Reading a nanobody's interface with RaiA, swap by swap

The starting design is a nanobody that sits mainly against the beta strands of its target, the ribosome-associated translation inhibitor RaiA. Every structure and outcome here is computed, and none comes from a binding measurement.

Target sequence: MKITITSRHFKAHETLTAEIESKLNDLSKYNEEILHADVILSYEKPTHSIKISEILVKLKDKLLTAKESDDDFSKSFDKALSKIENQLLKHKDKINSRKHEAQRSSN

Starting nanobody: EVQLLESGGGLVQPGGSLRLSCAASGFTFDKYFMSWVRQAPGKGPEWVSGIYIDIGITYYADSVKGRFTISRDNSKNTLYLQMNSLRAEDTAVYYCARNVYDDGELVIDYRGQGTLVTVSS

The predicted pose of the binder on its target:
Amino acid sequence: MKITITSRHFKAHETLTAEIESKLNDLSKYNEEILHADVILSYEKPTHSIKISEILVKLKDKLLTAKESDDDFSKSFDKALSKIENQLLKHKDKINSRKHEAQRSSN
Amino acid sequence: EVQLLESGGGLVQPGGSLRLSCAASGFTFDKYFMSWVRQAPGKGPEWVSGIYIDIGITYYADSVKGRFTISRDNSKNTLYLQMNSLRAEDTAVYYCARNVYDDGELVIDYRGQGTLVTVSS
């Protein structure tokens, strides 16, 4: 799985980026169709008190997304990751349903 | 007062090229994920491409990857879709769309009226 981590207007510490990469690589155990994942780290405001993590996971024909905030990038990332995991499970169900519906509709 | 005005559609032969434009107004353009969605006759909407306007990270459906290029010009509040190597299956109405997060997913909250692209010999 290709992973890209982007920090808006700052440089993230290596320990944080290593943590993110490790946890994203674990997503392959839920879904083998993941093409790449992007993480965008930012602060909500110039005070830098609120840390935002956005995760975008590209599947074949879908982009799964989550955005969360917290006092710490590890916390905001973990929240966003949990939402991505739930979406991966729901996407598997939606793909199966859409395939059946598309076959019927195209008749 | 959000407005998204698509242009650049038309009739083109297979293998040809078109560039779609989307003039955006009524919002802070560079704070959004913007996308192109298309709808072929008799089919449901299909996501084509998306871009984070401020950082320029781009995403493509597999069906258009390598042929289409999404881009923007922040000074003009304009989103673009360069479409190359067009095929008959690319025939659709193409919509420019603004996305926001709702319950952990990017969803369309505004889209334009669309521009028709017809690929035919």

Numbering runs sequentially along each chain, without an antibody scheme. The nanobody's CDR2 loop covers target I40 and L56, with polar links to target R8, D38 and E54. CDR3 lies along target T65 to K67, while framework residues W47 and D62 meet target K58. Each trial swaps nanobody residues in the best design so far, called the baseline.

What do I57V + E105T + L106V do? Prediction: they score far below the baseline. In the start, I57 rests on target I40, E105 skims the surface, and L106 lies against target T65 with a backbone hydrogen bond. The variant cannot be placed reliably. Both valines shorten a contacting side chain, which may loosen CDR2 and CDR3 together.

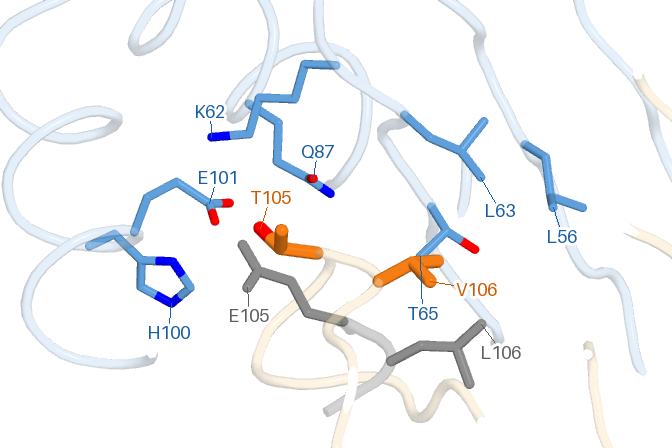
E105T + L106V near target L63, T65 and Q87, with old side chains gray, new ones orange and target residues blue. Dashes in these pictures mark polar contacts in a single prediction; the text follows the consensus of the predictions, so the two can differ.

How does Y52R + V107N fare? Prediction: it is expected to hurt badly. Y52 in CDR2 touches target I40 and L56 and hydrogen-bonds to target E54, whereas V107 has no steady partner. No dependable pose emerges, perhaps because flexible, charged arginine covers that nonpolar patch less well than a ring.

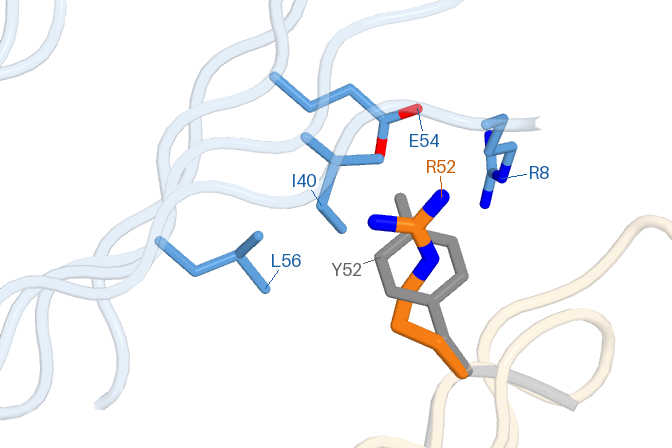
Y52R, laid onto the earlier pose, beside target I40, E54 and L56.

What about Y52Q + Y59I? Prediction: the pair lands far below the baseline. Like Y52, Y59 combines packing with polar chemistry, touching target H36, L56 and L63 while hydrogen-bonding to target D38. Removing both CDR2 rings and their hydroxyls plausibly explains why the variant finds no clear position.

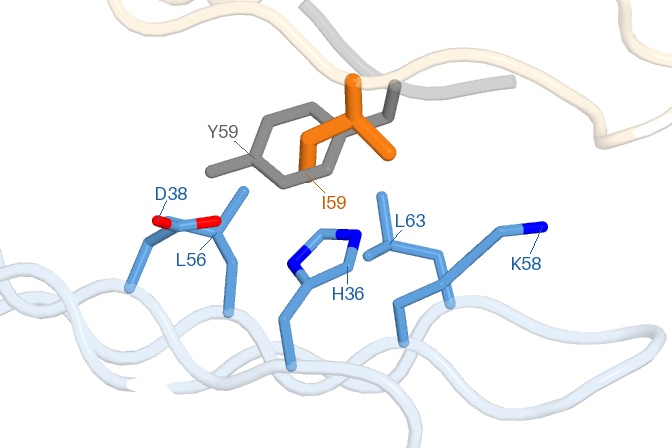
Y59I among target H36, D38, L56 and L63.

Where does Y52F + Y101G + L106G rank? Prediction: far below the baseline, with an uncertain pose. Phenylalanine lacks the hydroxyl that Y52 offers target E54. The glycines strip CDR3 of Y101, which also bonds to E54, and of the leucine against target T65. Any of these losses could matter.

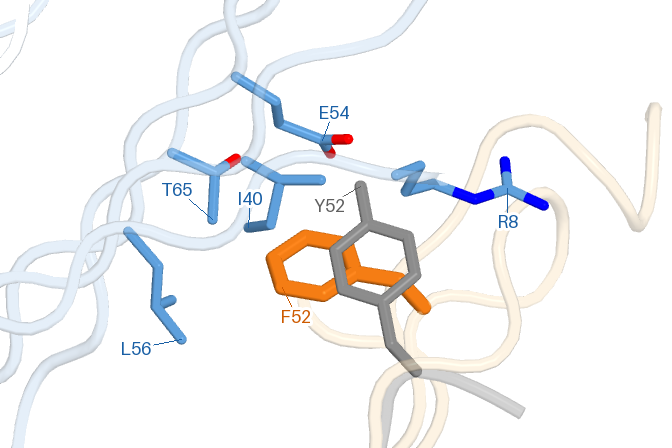
Y52F beside target I40, E54 and L56.

Does Y59N + Y101R help or hurt? Prediction: it is expected to hurt greatly. These tyrosines bond to target D38 and E54, respectively, and Y101 also lies across target T65, A66 and K67. Both replacements can donate hydrogen bonds, yet no convincing complex forms, suggesting that a donor alone is insufficient.

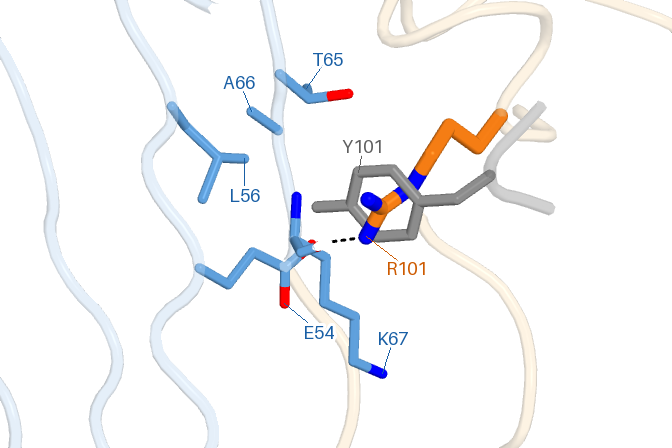
Y101R near target E54, T65, A66 and K67.

What follows from G104L + E105Q in CDR3? Prediction: the variant scores below the baseline. The backbone of G104 hydrogen-bonds to target Q87, which E105 only brushes. Leucine may restrict a loop shape that glycine allows, though the new pose is too uncertain to confirm this.

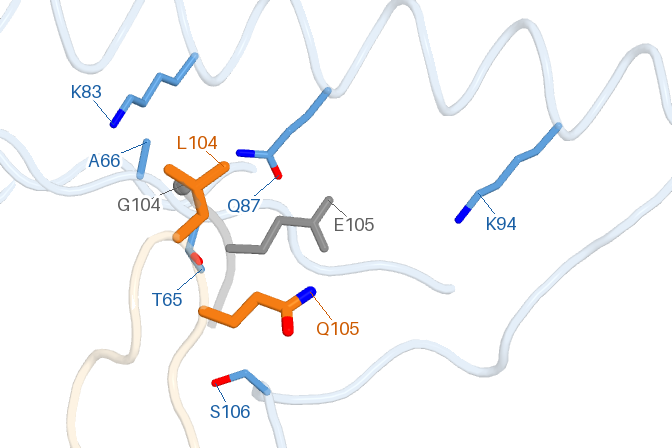
G104L + E105Q near target T65, K83 and Q87.

How does F33L + I55D compare? Prediction: it falls far below the baseline and has no trustworthy placement. F33 in CDR1 only grazes the target, while I55 leans on target R8 and I40. Aspartate could in principle pair with the arginine, but probably makes a poor neighbor for the isoleucine.

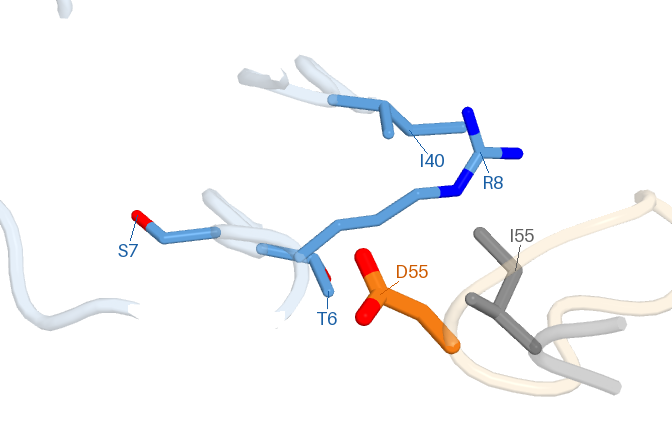
I55D, laid onto the earlier pose, near target T6, R8 and I40.

What happens with F33Y + Y52L? Prediction: the swaps are expected to hurt severely. Position 33 gains a hydroxyl near target L56 and L63, while position 52 loses its ring and its means of bonding to target E54. That loss is a plausible cause, but the complex remains unresolved.

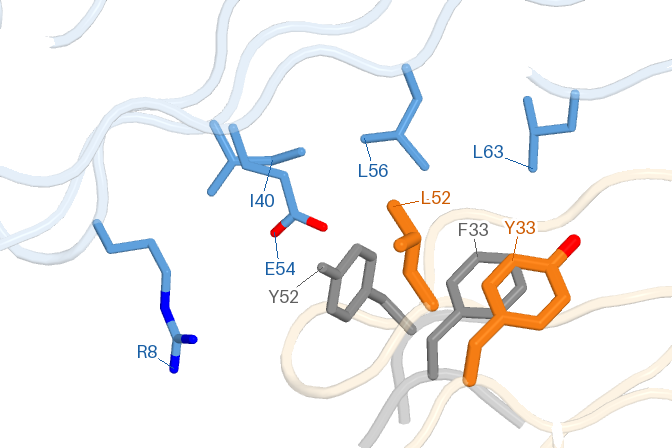
F33Y + Y52L with target I40, E54, L56 and L63.

What does I55L + I57L do? Prediction: it scores above the baseline and takes its place. The CDR2 leucines keep the same partners, target R8 and I40 for L55 and target I40 for L57. The pose shifts, however, and CDR3 gains a backbone hydrogen bond between its D103 and target K83, plus a hydrogen bond between its E105 and target Q87. Moving the side-chain branch points may let the whole nanobody settle differently.

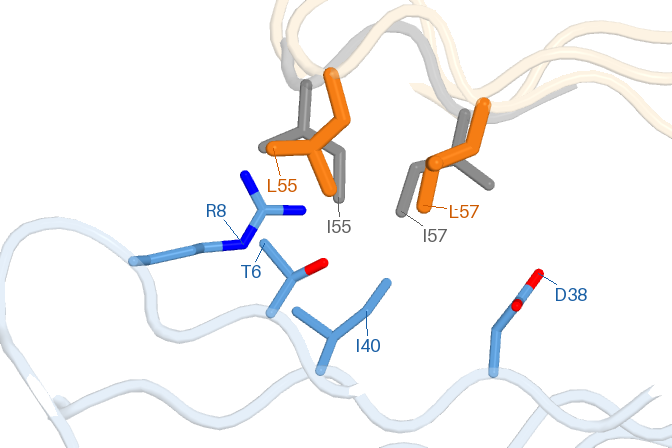
I55L + I57L beside target T6, R8, D38 and I40.

How about Y59E + G104L? Prediction: it ranks far below the new baseline, without a settled pose. Glutamate would put negative charge where Y59 bonds to target D38, inviting repulsion. G104 now makes a backbone-to-backbone hydrogen bond with target K67, which leucine may disturb.

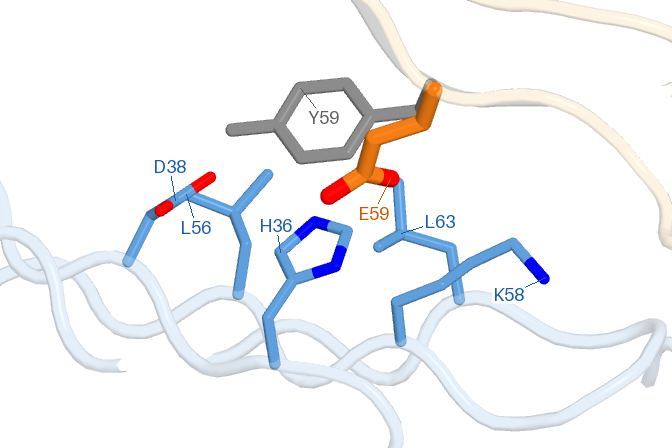
Y59E, laid onto the earlier pose, near target D38, L56 and L63.

What comes of L57V + Y59R + Y101H? Prediction: the set is expected to hurt badly. Valine offers less reach toward target I40, and the tyrosines that bond to target D38 and E54 both go. With no reliable structure for the variant, the contacts cannot show which change costs most.

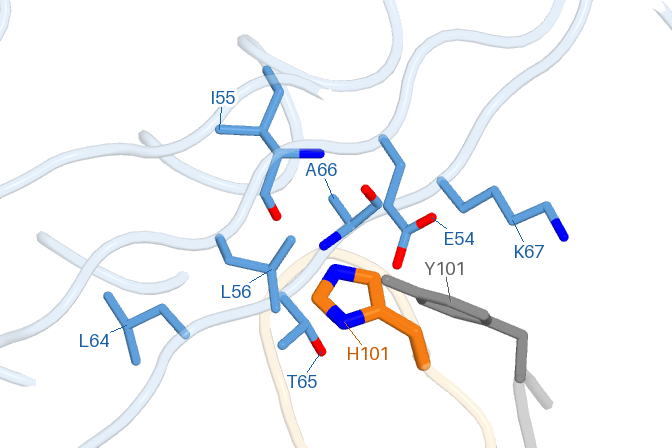
Y101H, laid onto the earlier pose, beside target E54, T65 and K67.

Where does L55F + Y101L land? Prediction: far below the baseline, with its placement in doubt. Phenylalanine may be too bulky for the spot L55 occupies against target R8 and I40. Leucine at 101 keeps some nonpolar surface, but its side chain cannot hydrogen-bond to target E54.

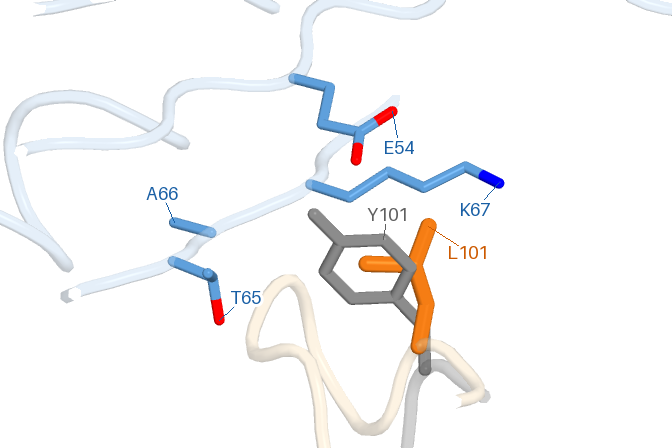
Y101L, laid onto the earlier pose, near target E54, T65, A66 and K67.

And Y59T + Y101W? Prediction: this scores far below the baseline. Threonine retains a hydroxyl, but is probably too short to reach target D38 while covering target L56 and L63. Tryptophan brings a larger ring and a differently placed donor to target E54. No clear binding mode emerges.

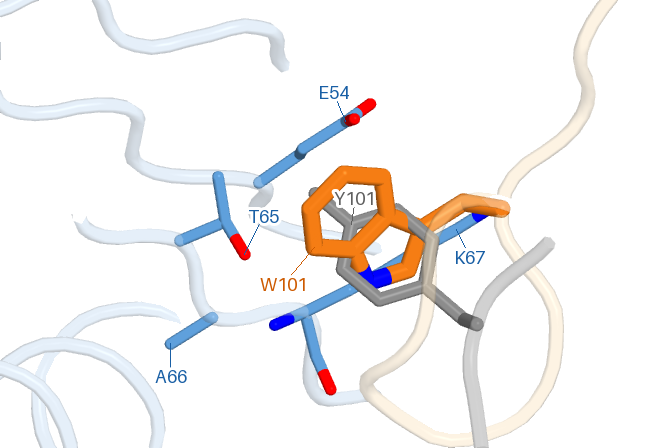
Y101W beside target E54, T65, A66 and K67.

What is the effect of D30S + Y52H? Prediction: it is expected to help, and both swaps carry forward. Histidine preserves tyrosine's contacts with target I40, E54 and L56, including the hydrogen bond to E54, so a smaller polar ring appears to fit. Position 30 in CDR1 has no steady contact before or after, and nanobody L55 loses its contact with target R8. The contacts do not explain the gain.

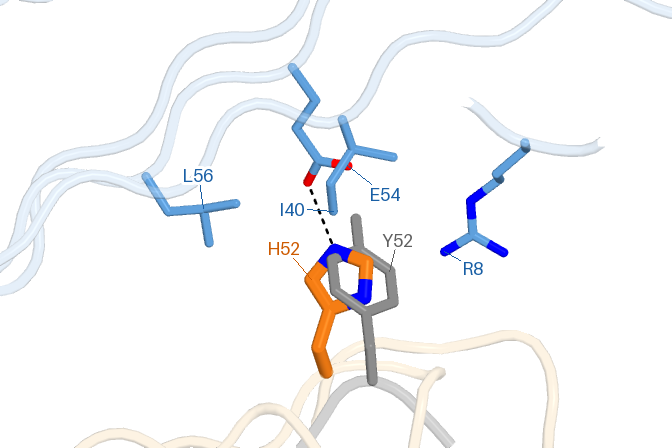
Y52H among target R8, I40, E54 and L56.

How does E105D + L106I fare? Prediction: it drops far below the baseline, leaving the pose undetermined. Aspartate shortens a side chain now resting on target Q87. Isoleucine branches closer to the backbone, just where L106 hydrogen-bonds to target T65. This stretch of CDR3 seems sensitive to shape even when its chemistry is conserved.

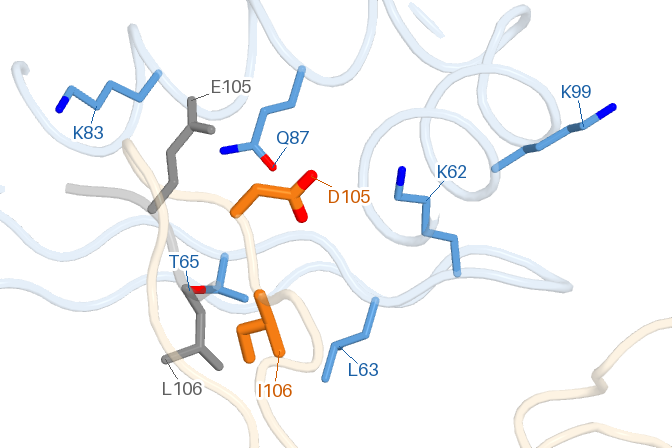
E105D + L106I near target L63, T65, K83 and Q87.

What about H52R + Y59W + E105Q? Prediction: the combination is expected to hurt greatly. W59 keeps tyrosine's hydrogen bond to target D38 and its contacts with target L56 and L63, and Q105 still meets target Q87. R52 trades histidine's packing for a salt bridge with target E54, but sits near the like charge of target R8. The pose shifts, and repulsion or added bulk may outweigh the new bridge.

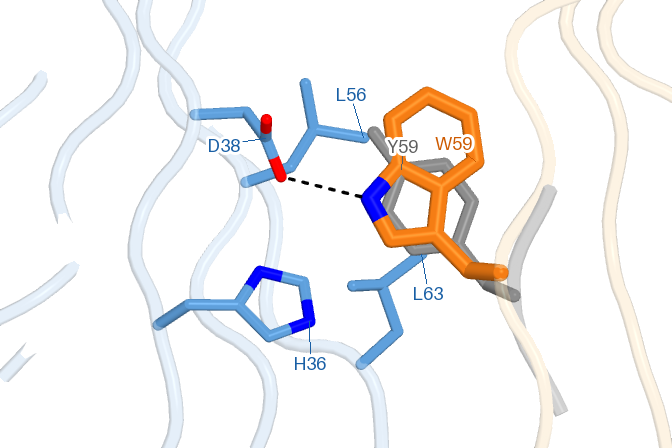
Y59W with target H36, D38, L56 and L63.

How does H52Y + I53W + G56P compare? Prediction: it scores above the baseline and replaces it. The restored Y52 touches target I40 and bonds to target E54, though it lacks histidine's contact with target L56. Positions 53 and 56 have no steady partners beforehand; now W53 brushes target R8 and P56 still has none. Nanobody L57 gains contact with target I40, while Y101 loses target T65 and A66, and E105 loses target Q87. Proline may stiffen CDR2 usefully, but no swap here is tested alone.

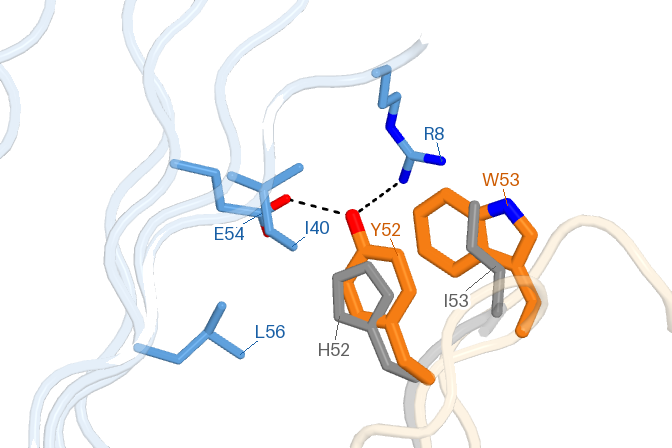
H52Y + I53W near target R8, I40, E54 and L56.

What does L57R + Y101W do? Prediction: it scores far below the baseline. Arginine exchanges leucine's packing against target D38 and I40 for a salt bridge with D38. W101 touches target T6 instead of target E54 and K67, and nanobody Y52 no longer rests against E54. The new charge pair apparently cannot offset so rearranged an interface.

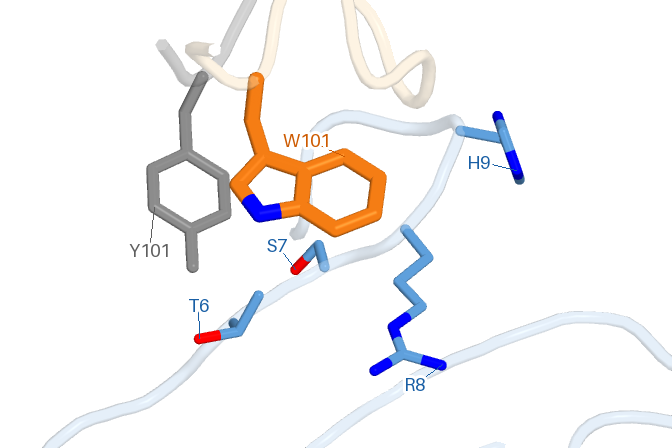
Y101W near target T6, S7, R8 and H9, with the old binder laid onto the new pose.

The best design in the series carries D30S + I53W + L55's and L57's parent swaps, I55L + I57L, together with G56P, and has tyrosine back at position 52. It is predicted to rank far above the start, with a confidently modelled interface.

Final nanobody: EVQLLESGGGLVQPGGSLRLSCAASGFTFSKYFMSWVRQAPGKGPEWVSGIYWDLPLTYYADSVKGRFTISRDNSKNTLYLQMNSLRAEDTAVYYCARNVYDDGELVIDYRGQGTLVTVSS

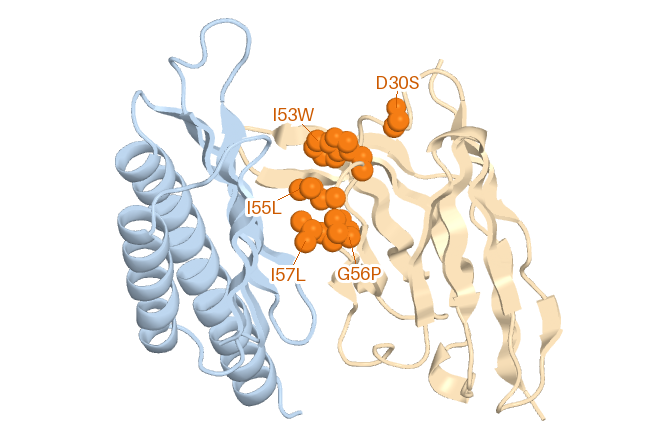
The final complex, with the target pale blue, the nanobody pale orange and side chains that differ from the start as orange spheres.

Against RaiA, the predictions favor rings that cover the strands while hydrogen-bonding to their acidic residues: tyrosine at nanobody position 59 for target D38, and tyrosine at 101 plus tyrosine or histidine at 52 for target E54. They favor leucines at 55 and 57 around target I40, and the best design keeps nanobody D54 paired with target R8 and its F33 and W47 against target L63. In CDR3, G104 and L106 make backbone hydrogen bonds with target K67 and T65, and D103 forms a salt bridge with target K83.

The predictions disfavor replacing nanobody Y59 or Y101, even with other rings, bringing charge to positions 52, 55 or 57, and reshaping 104 to 106. Because swaps always come in groups, these are patterns across variants. Together they favor a snug nonpolar fit with well-placed hydrogen bonds over salt bridges gained at the cost of packing.